Scientist: The target is a PilZ domain-containing protein from Mycobacteriaceae: MTTSEKVSETEAEASEIAGESNGQEADAQAIVKRFVVTSHGGYRTRLAIPGVGPFSVVMVSTSEITAQDVPFQGNAVCQVHNVVPENGGVRVRGFIDFGADIRVQLAVFVA

The starting minibinder is: SEEEKEELAEKQIKEVQDKYQIALSDEEAQRIITAWKKGKPLSEKEIKELIKDKPPIFRQLNN

Predicted structure:
């Protein structure tokens, strides 16, 4: 007489082939992208980045850049306000404390 | 309703960002929002005129 009530305990698959997560630091593949935005005051944009999802960990920094895309510290205060990841990209709100359009970069790091 | 108009304006703002690959200033975004609230949303021609001098955002290719 077999009993099907033992289903819950005989399943070796219920054992967790755990193990991992801690041996993978060499496989950390960060995504690093830079985007050029030209605007002033508050602004909003979407940065297209394949591989981003809604729960990706995303950091964004910003700086003014020259015509040759070289970052520099000028008099304009540049800020990143909102960073909202979504499938395939990141929506950003920022601020450029200048009365006319200037060029800034948004440097994106996706963990 | 007023909330519905704001949702439509935000949808158009996102569509403009997606279609033209630009950053919208708050002034430009407010222009879109205000047009929806007045019941006269901006046409495609008016959107193109609003953004005609804006360069697209660029991904820098060589880090």
């Amino acid at each position: 007489m077999t009993t099907s009530e033992k289903v819950s305990e005989t399943e070796a698959e219920a054992s967790e082939i755990a193990g991992e997560s801690n041996g993978q630091e060499a496989d950390a593949q960060a995504i690093v992208k830079r985007f050029v935005v030209t605007s002033h005051g508050g602004y909003r944009t979407r940065l297209a980045i394949p591989g981003v999802g809604p729960f990706s960990v995303v950091m964004v920094s910003t700086s003014e850049i020259t015509a040759q895309d070289v970052p520099f510290q000028g008099n304009a205060v540049c800020q990143v306000h909102n960073v909202v990841p979504e499938n395939g990209g990141v929506r950003v709100r920022g601020f450029i404390d200048f009365g006319a359009d200037i060029r800034v970069q948004l440097a994106v790091f996706v963990a | 309703s007023e909330e519905e108009k704001e949702e439509l304006a935000e949808k158009q703002i996102k569509e403009v960002q997606d279609k033209y690959q630009i950053a919208l200033s708050d002034e430009e975004a407010q222009r879109i929002i205000t047009a929806w609230k007045k019941g006269k949303p901006l046409s495609e021609k008016e959107i193109k005129e609003l953004i005609k001098d804006k360069p697209p955002i660029f991904r820098q290719l060589n880090n």

Every structure and outcome discussed here is computed, not measured.

For the first trial, would Leu24Phe in the binder count as an affinity-maturing mutation?

Colleague: No, it is predicted to erode affinity severely. Leu24 sits in a binder loop, where its backbone hydrogen-bonds to the backbone of target Arg44. With phenylalanine, no reliable bound arrangement emerges. The larger ring may not fit while the backbones stay paired. The starting design remains our template, the best design so far.

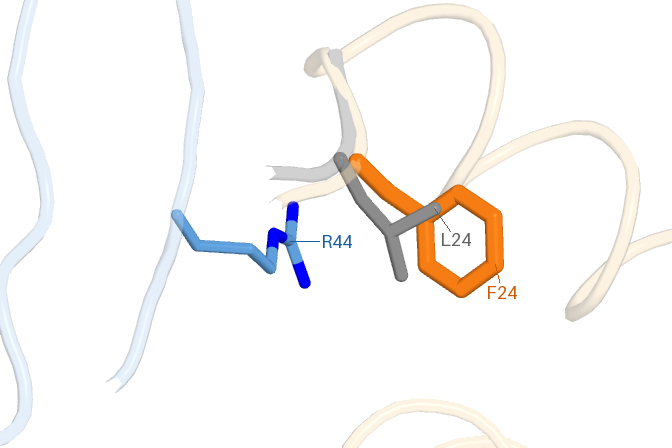
Leu24Phe overlaid on the template's pose, with the old side chain gray, the new one orange and target Arg44 blue. Throughout, dashed lines are the polar contacts of just the one model drawn; a bond that most other predictions lack is treated as absent in the text.

Scientist: Is binding stronger or weaker with Lys14Glu?

Colleague: Stronger, by prediction. Lys14, on the binder's first helix, rests against target Arg91, putting positive charges close together. Glutamate keeps that packing without gaining a salt bridge, so relief of repulsion is the likely benefit. Although binder Ile57 loses its packing on target Val37, Glu14 goes into the template.

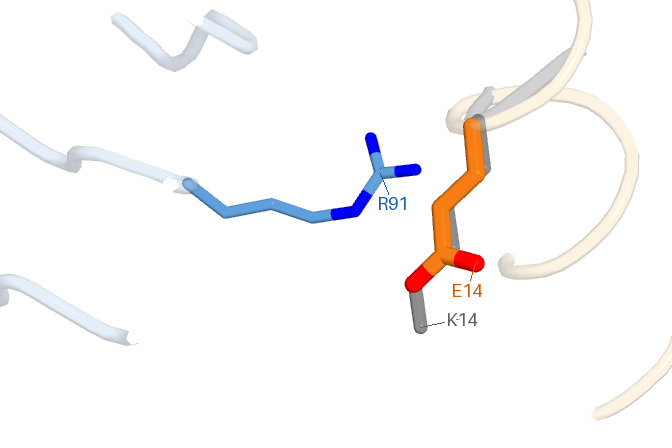
Lys14Glu beside target Arg91.

Scientist: Assume Gln60Asn is introduced. Is binding predicted to drop?

Colleague: Yes, it is predicted to drop. The binder's loop residue Gln60 pairs its backbone with that of target Arg34 and packs against target Arg34, Val36 and Asp69. Asparagine keeps the backbone hydrogen bond but loses the packing, probably because it is a methylene shorter. Elsewhere, binder Leu61 settles against target Val36, and binder Asp18 comes near the like charge of target Glu86. Gln60 stays.

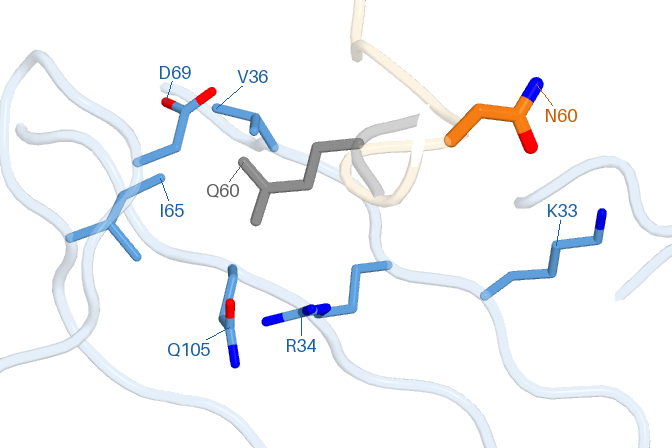
Gln60Asn among target residues including Arg34, Val36 and Asp69.

Scientist: Would the Asn63Glu variant outcompete the template for the target?

Colleague: No, it is expected to lose. This is the binder's last residue, and neither asparagine nor glutamate holds a consistent contact with the target in this trial. The contacts do not explain the decline, and the template keeps Asn63.

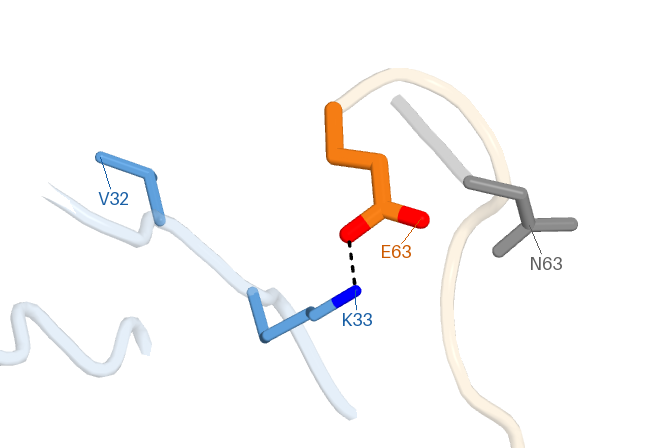
Asn63Glu near target Val32 and Lys33, with the template overlaid on the variant's pose.

Scientist: Would Ile57Glu tighten or loosen the grip on the target?

Colleague: Loosen it, and the predicted loss is large. From its binder loop, Ile57 lightly brushes the target's strands at Phe35, Val36, Val37, Thr45, Arg46 and Leu47. The glutamate variant cannot be placed on the target with confidence. Much of this patch is nonpolar, so it probably offers a carboxylate little in return for shedding water. The mutation is set aside.

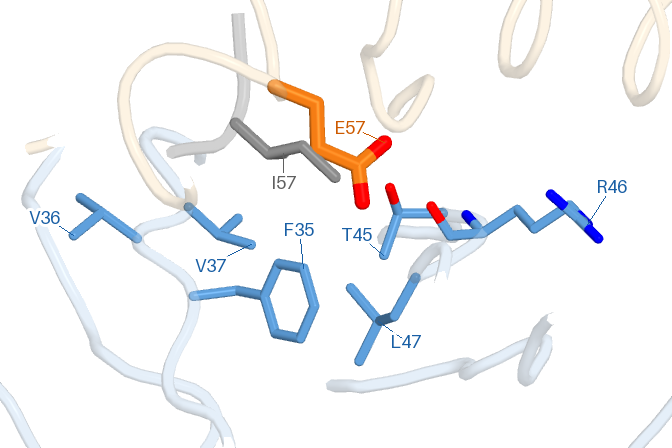
Ile57Glu overlaid on the template's pose, near target Phe35, Val37, Thr45 and Leu47.

Scientist: Tell me whether the Ile13Gln variant gains or loses affinity.

Colleague: It loses a great deal of predicted affinity. Ile13, in the binder's first helix, only grazes target Arg44. Glutamine hydrogen-bonds to that arginine, but binder Asp18 loses its salt bridge to target Arg46. The new bond may come at the price of how the helix sits, so an added polar contact need not be a net gain. Ile13 stays.

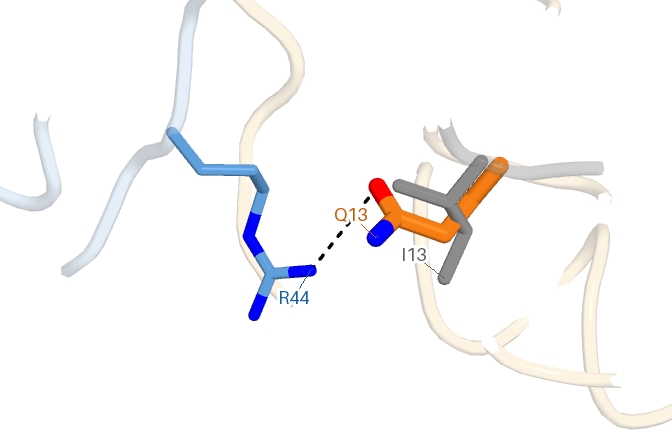
Ile13Gln next to target Arg44.

Scientist: Would Gln17Glu be considered an affinity-maturing mutation?

Colleague: Yes, it is predicted to mature affinity. Gln17, also in the binder's first helix, lies against target Arg44 and Thr45 and hydrogen-bonds to target Arg91. Glutamate preserves the packing and forms salt bridges with both arginines. Nearly the same shape with a negative charge seems well suited to this basic patch.

Around it, binder Ile13 now packs against target Arg44, while binder Asp26 loses its salt bridge to that residue and binder Ala29 its packing there. Binder Ala23 also comes off target Val37. Glu17 joins Glu14 in the template.

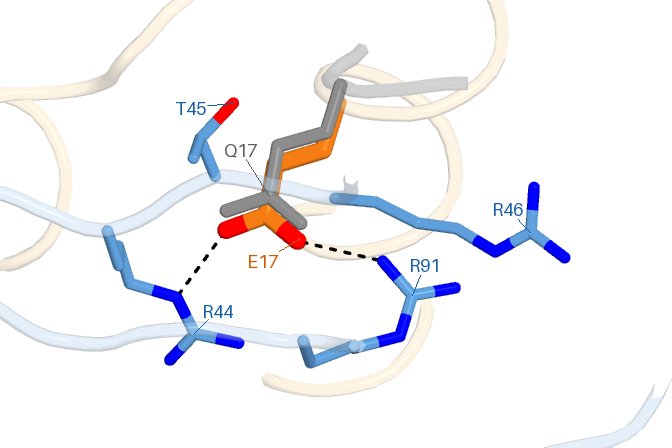
Gln17Glu with target Arg44, Thr45, Arg46 and Arg91.

Scientist: Pick the word for the Gln30Glu variant's binding: stronger or weaker?

Colleague: Neither; the predictions are about equal. Position 30 is on the binder's second helix, and neither side chain engages the target steadily. An added negative charge apparently does little without a partner nearby. The template is unchanged.

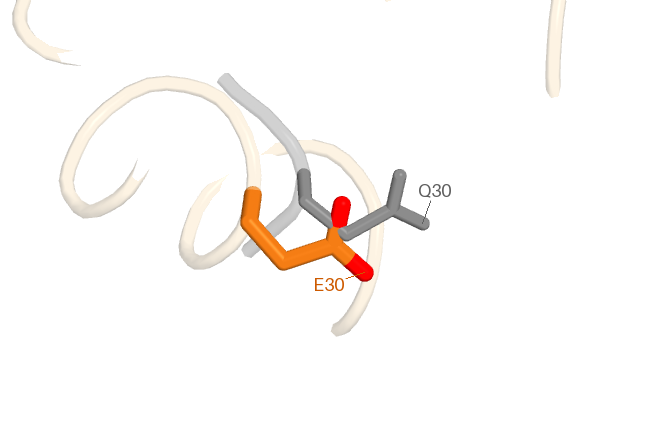
Gln30Glu, with no target residue close enough to be drawn.

Scientist: Suppose Glu14His is introduced. Is binding predicted to drop?

Colleague: No, it is predicted to stay about level. Histidine leans on target Arg91 as glutamate does and adds a hydrogen bond to target Arg44, while binder Asn62 picks up packing against target Lys33. Since a mostly neutral residue does as well as an acid, the earlier gain here probably comes from removing lysine's positive charge. Glu14 stays.

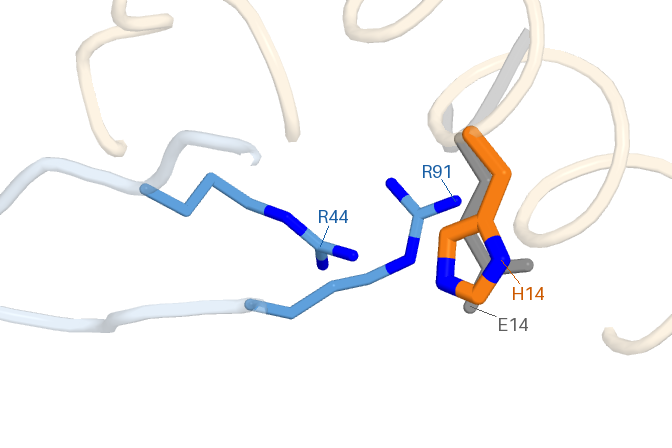
Glu14His with target Arg44 and Arg91.

Scientist: Would the Ile57Val variant outcompete the template?

Colleague: Yes, on the predictions it plausibly would. In the current template, binder Ile57 rests on target Val37. Valine keeps that contact and also packs against target Phe35. It remains nonpolar and branched at the beta carbon, and its smaller size may let the loop settle more snugly on the strand. Val57 is carried forward with Glu14 and Glu17.

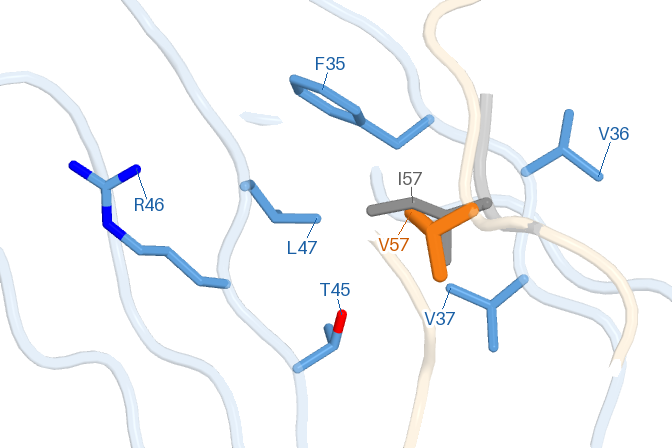
Ile57Val with target Phe35, Val37 and neighboring strand residues.

Scientist: Would Ala29Leu tighten or loosen the grip?

Colleague: It is predicted to loosen it drastically. Ala29, on the binder's second helix, makes only glancing contact with target Arg44, and with leucine there is no dependable model of the complex. My inference is that this spot has room for little more than a methyl group. The template keeps alanine.

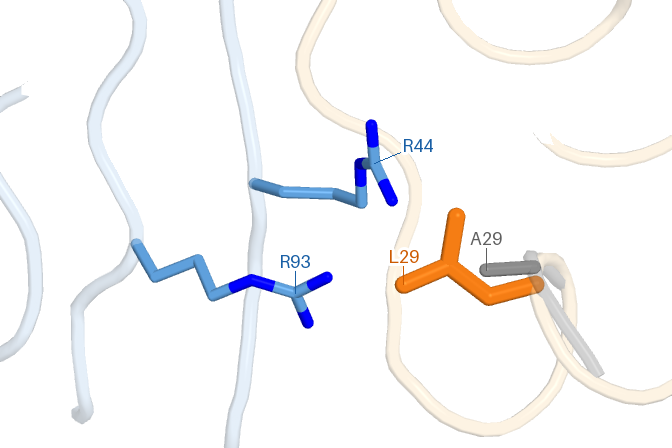
Ala29Leu overlaid on the template's pose, near target Arg44 and Arg93.

Scientist: Does the Glu17Phe variant gain or lose affinity?

Colleague: It loses heavily in the prediction. The ring lies against target Arg44, Thr45 and Arg46, but cannot replace glutamate's salt bridges to target Arg44 and Arg91. Target Arg44 also changes partners, giving up its salt bridge with binder Glu10 and packing with binder Ile13 for a bridge with binder Asp26 and packing with binder Ala29. Binder Asp18 no longer sits close to target Glu86, yet that does not rescue the variant. Charge seems to matter more than bulk here, and Glu17 stays.

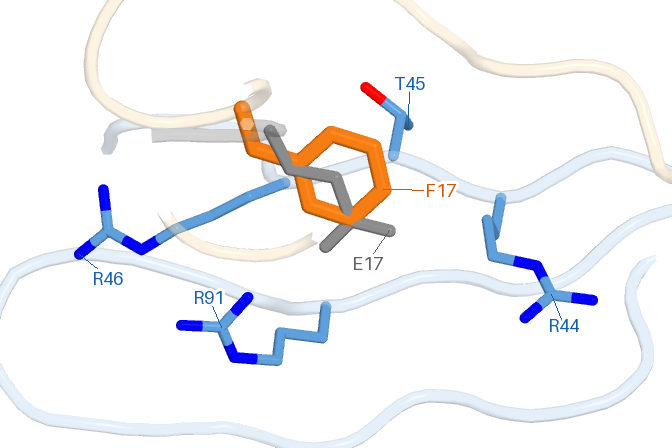
Glu17Phe among target Arg44, Thr45, Arg46 and Arg91.

Scientist: Would Asn63Asp count as affinity-maturing?

Colleague: No, computed affinity stays roughly flat. In this template, the binder's terminal Asn63 touches target Lys33. Aspartate keeps that contact, packs against target Arg34 and hydrogen-bonds to its backbone. The extra contacts bring no evident benefit, perhaps because a chain end is mobile. Neither acid helps at this position, so Asn63 remains.

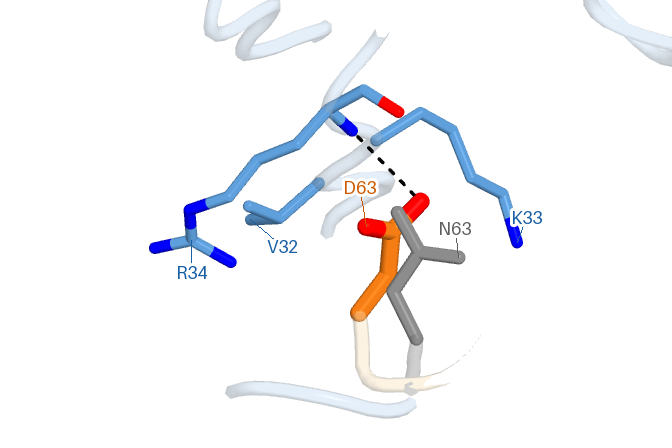
Asn63Asp beside target Val32, Lys33 and Arg34.

Scientist: Is binding stronger or weaker with Glu17Gln?

Colleague: Weaker, as modelled. Going back to glutamine retains packing on target Arg44 and Thr45, but the salt bridges give way to a hydrogen bond with target Arg91. Binder Asp26 and Ala29 regain their contacts with target Arg44 as binder Ile13 loses its own. Binder Ala23 leaves target Tyr43, and binder Asp18 parts from target Glu86. This reversal supports the value of a negative charge, and the template keeps Glu17.

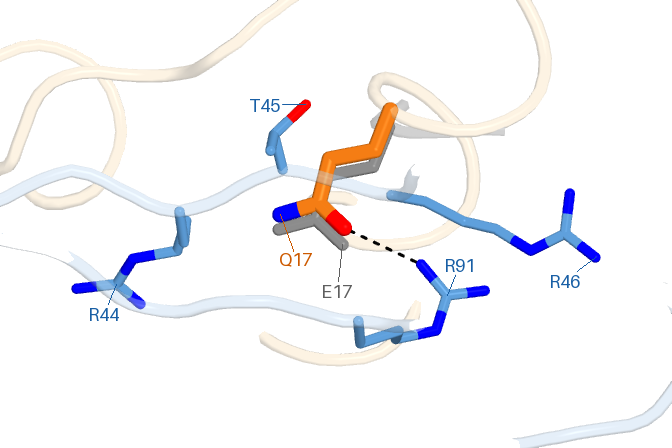
Glu17Gln with target Arg44, Thr45, Arg46 and Arg91.

Scientist: Assume Val57Leu is introduced. Is binding predicted to drop?

Colleague: Yes, a drop is predicted. Leucine contacts target Thr45 instead of target Phe35 and Val37, where valine sits. It is longer and branches farther from the backbone, which may steer it away from that nonpolar pair. Being hydrophobic is apparently not enough at this loop position, and Val57 stays.

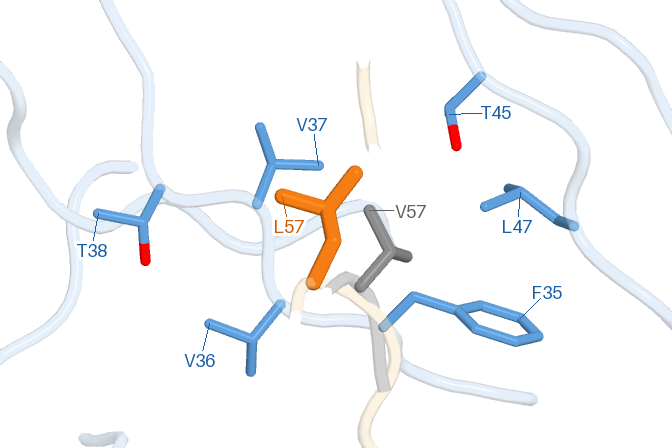
Val57Leu among target residues including Phe35, Val37 and Thr45.

Scientist: Would the Ala23Ser variant outcompete the template?

Colleague: No, it is expected to lose by a wide margin. Binder Ala23 nestles against target Tyr43, and the serine variant yields no trustworthy binding pose. Its neighbors in the binder loop, Ile22 and Leu24, make backbone hydrogen bonds to target Thr45 and Arg44. A hydroxyl might be poorly satisfied here or disturb that pairing, though this is conjecture. Ala23 is retained.

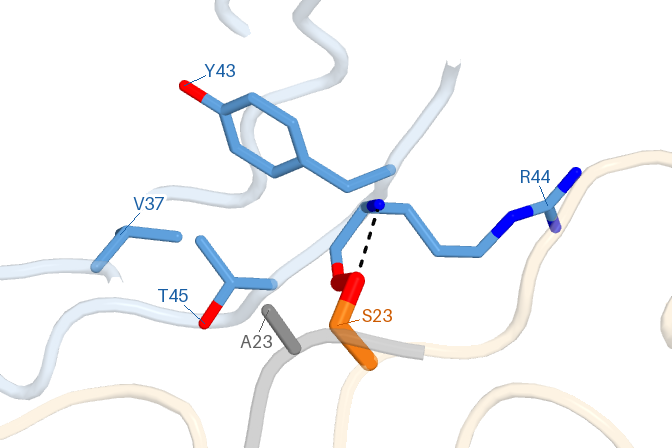
Ala23Ser with target Val37, Tyr43, Arg44 and Thr45.

Scientist: Would Ala29Gln tighten or loosen the hold on the target?

Colleague: Loosen it greatly, by prediction. Where binder Ala29 just skims target Arg44, glutamine leaves the binder's placement uncertain. A polar side chain thus fares as nonpolar leucine does, suggesting that size is the shared problem. Light contact need not mean spare room, and Ala29 stays.

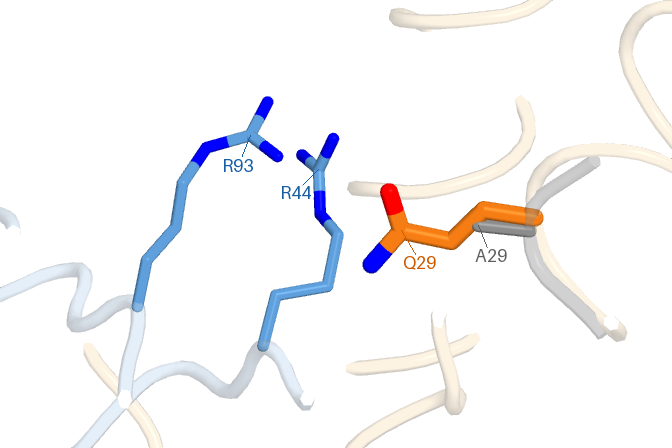
Ala29Gln overlaid on the template's pose, near target Arg44 and Arg93.

Scientist: Tell me whether the Pro55Glu variant gains or loses affinity.

Colleague: Neither; predicted affinity is essentially unchanged. In this binder loop, proline and glutamate both lie against target Thr38. The contact does not seem to depend on proline's rigid ring or to suffer from a charge. The template keeps Pro55.

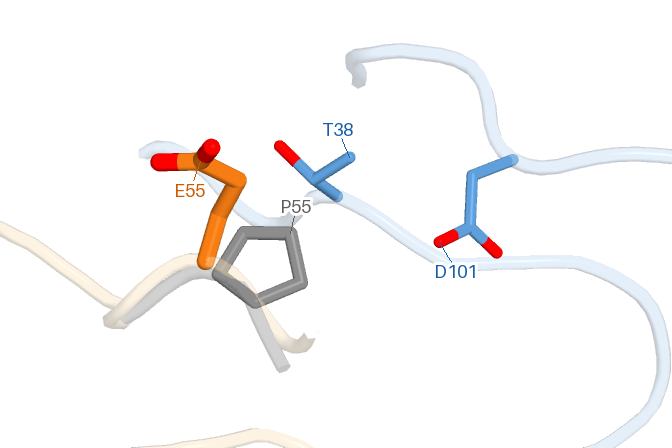
Pro55Glu near target Thr38 and Asp101.

Scientist: Would Phe58Leu be an affinity-maturing mutation?

Colleague: No, modelled affinity stays about flat. The binder's loop residue Phe58 packs against target Val36, and their backbones share a hydrogen bond. Leucine loses the packing but keeps the bond, which suggests that the backbone matters more than the ring. Phe58 stays.

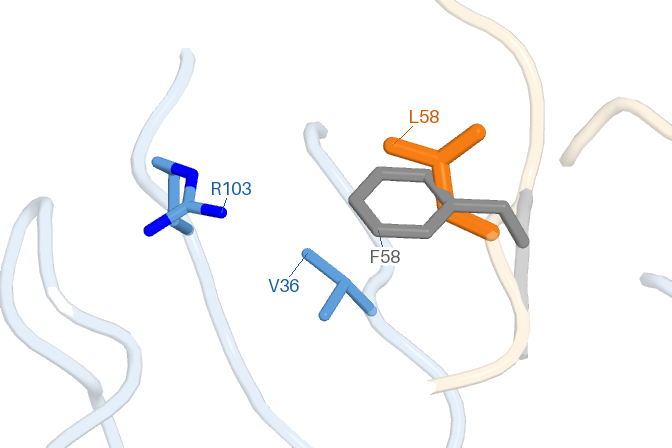
Phe58Leu with target Val36 and Arg103.

Scientist: Which design comes out best overall?

Colleague: The one carrying Lys14Glu, Gln17Glu and Ile57Val. It is predicted to bind far better than the start, and its interface is modelled with confidence.

Its sequence is: SEEEKEELAEKQIEEVEDKYQIALSDEEAQRIITAWKKGKPLSEKEIKELIKDKPPVFRQLNN

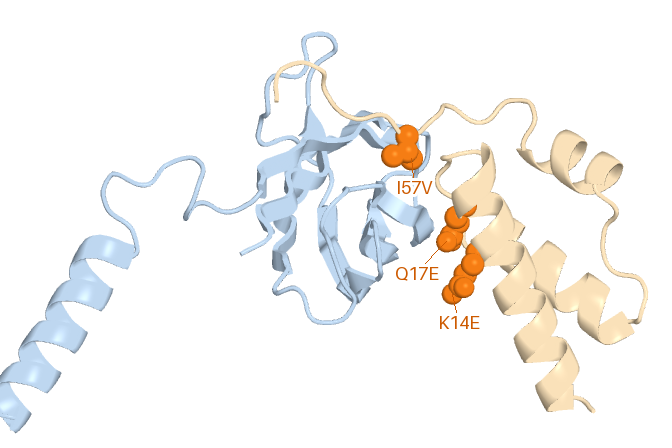
The whole final complex, with the target pale blue, the binder pale orange and the side chains that differ from the start as orange spheres.

Scientist: So what does this target want from a binder?

Colleague: The predictions favor an acidic first helix facing the target's arginines. Binder Glu17 bridges to target Arg44 and Arg91, and does better than glutamine or phenylalanine. Binder Glu10 pairs with target Arg44, and binder Asp18 with target Arg46 and Arg91, though no trial mutates either acid. On the same helix, position 14 accepts glutamate or histidine, and position 13 prefers isoleucine to glutamine.

They also favor binder loops that hydrogen-bond along the target's strands through the backbone, at positions 22, 24, 58 and 60, with closely fitting side chains. That means small Ala23 against target Tyr43, leucine at 24, compact Val57 against target Phe35 and Val37, and Gln60 long enough to reach target Val36 and Asp69.

In the binder, the predictions argue against positive charge at 14, a hydroxyl at 23, phenylalanine at 24, bulky replacements for Ala29, and glutamate or leucine at 57. Extra acids at 30, 55 and 63 bring no computed gain, and glutamate at 63 does harm. Negative charge is favored where it meets the target's arginine cluster directly.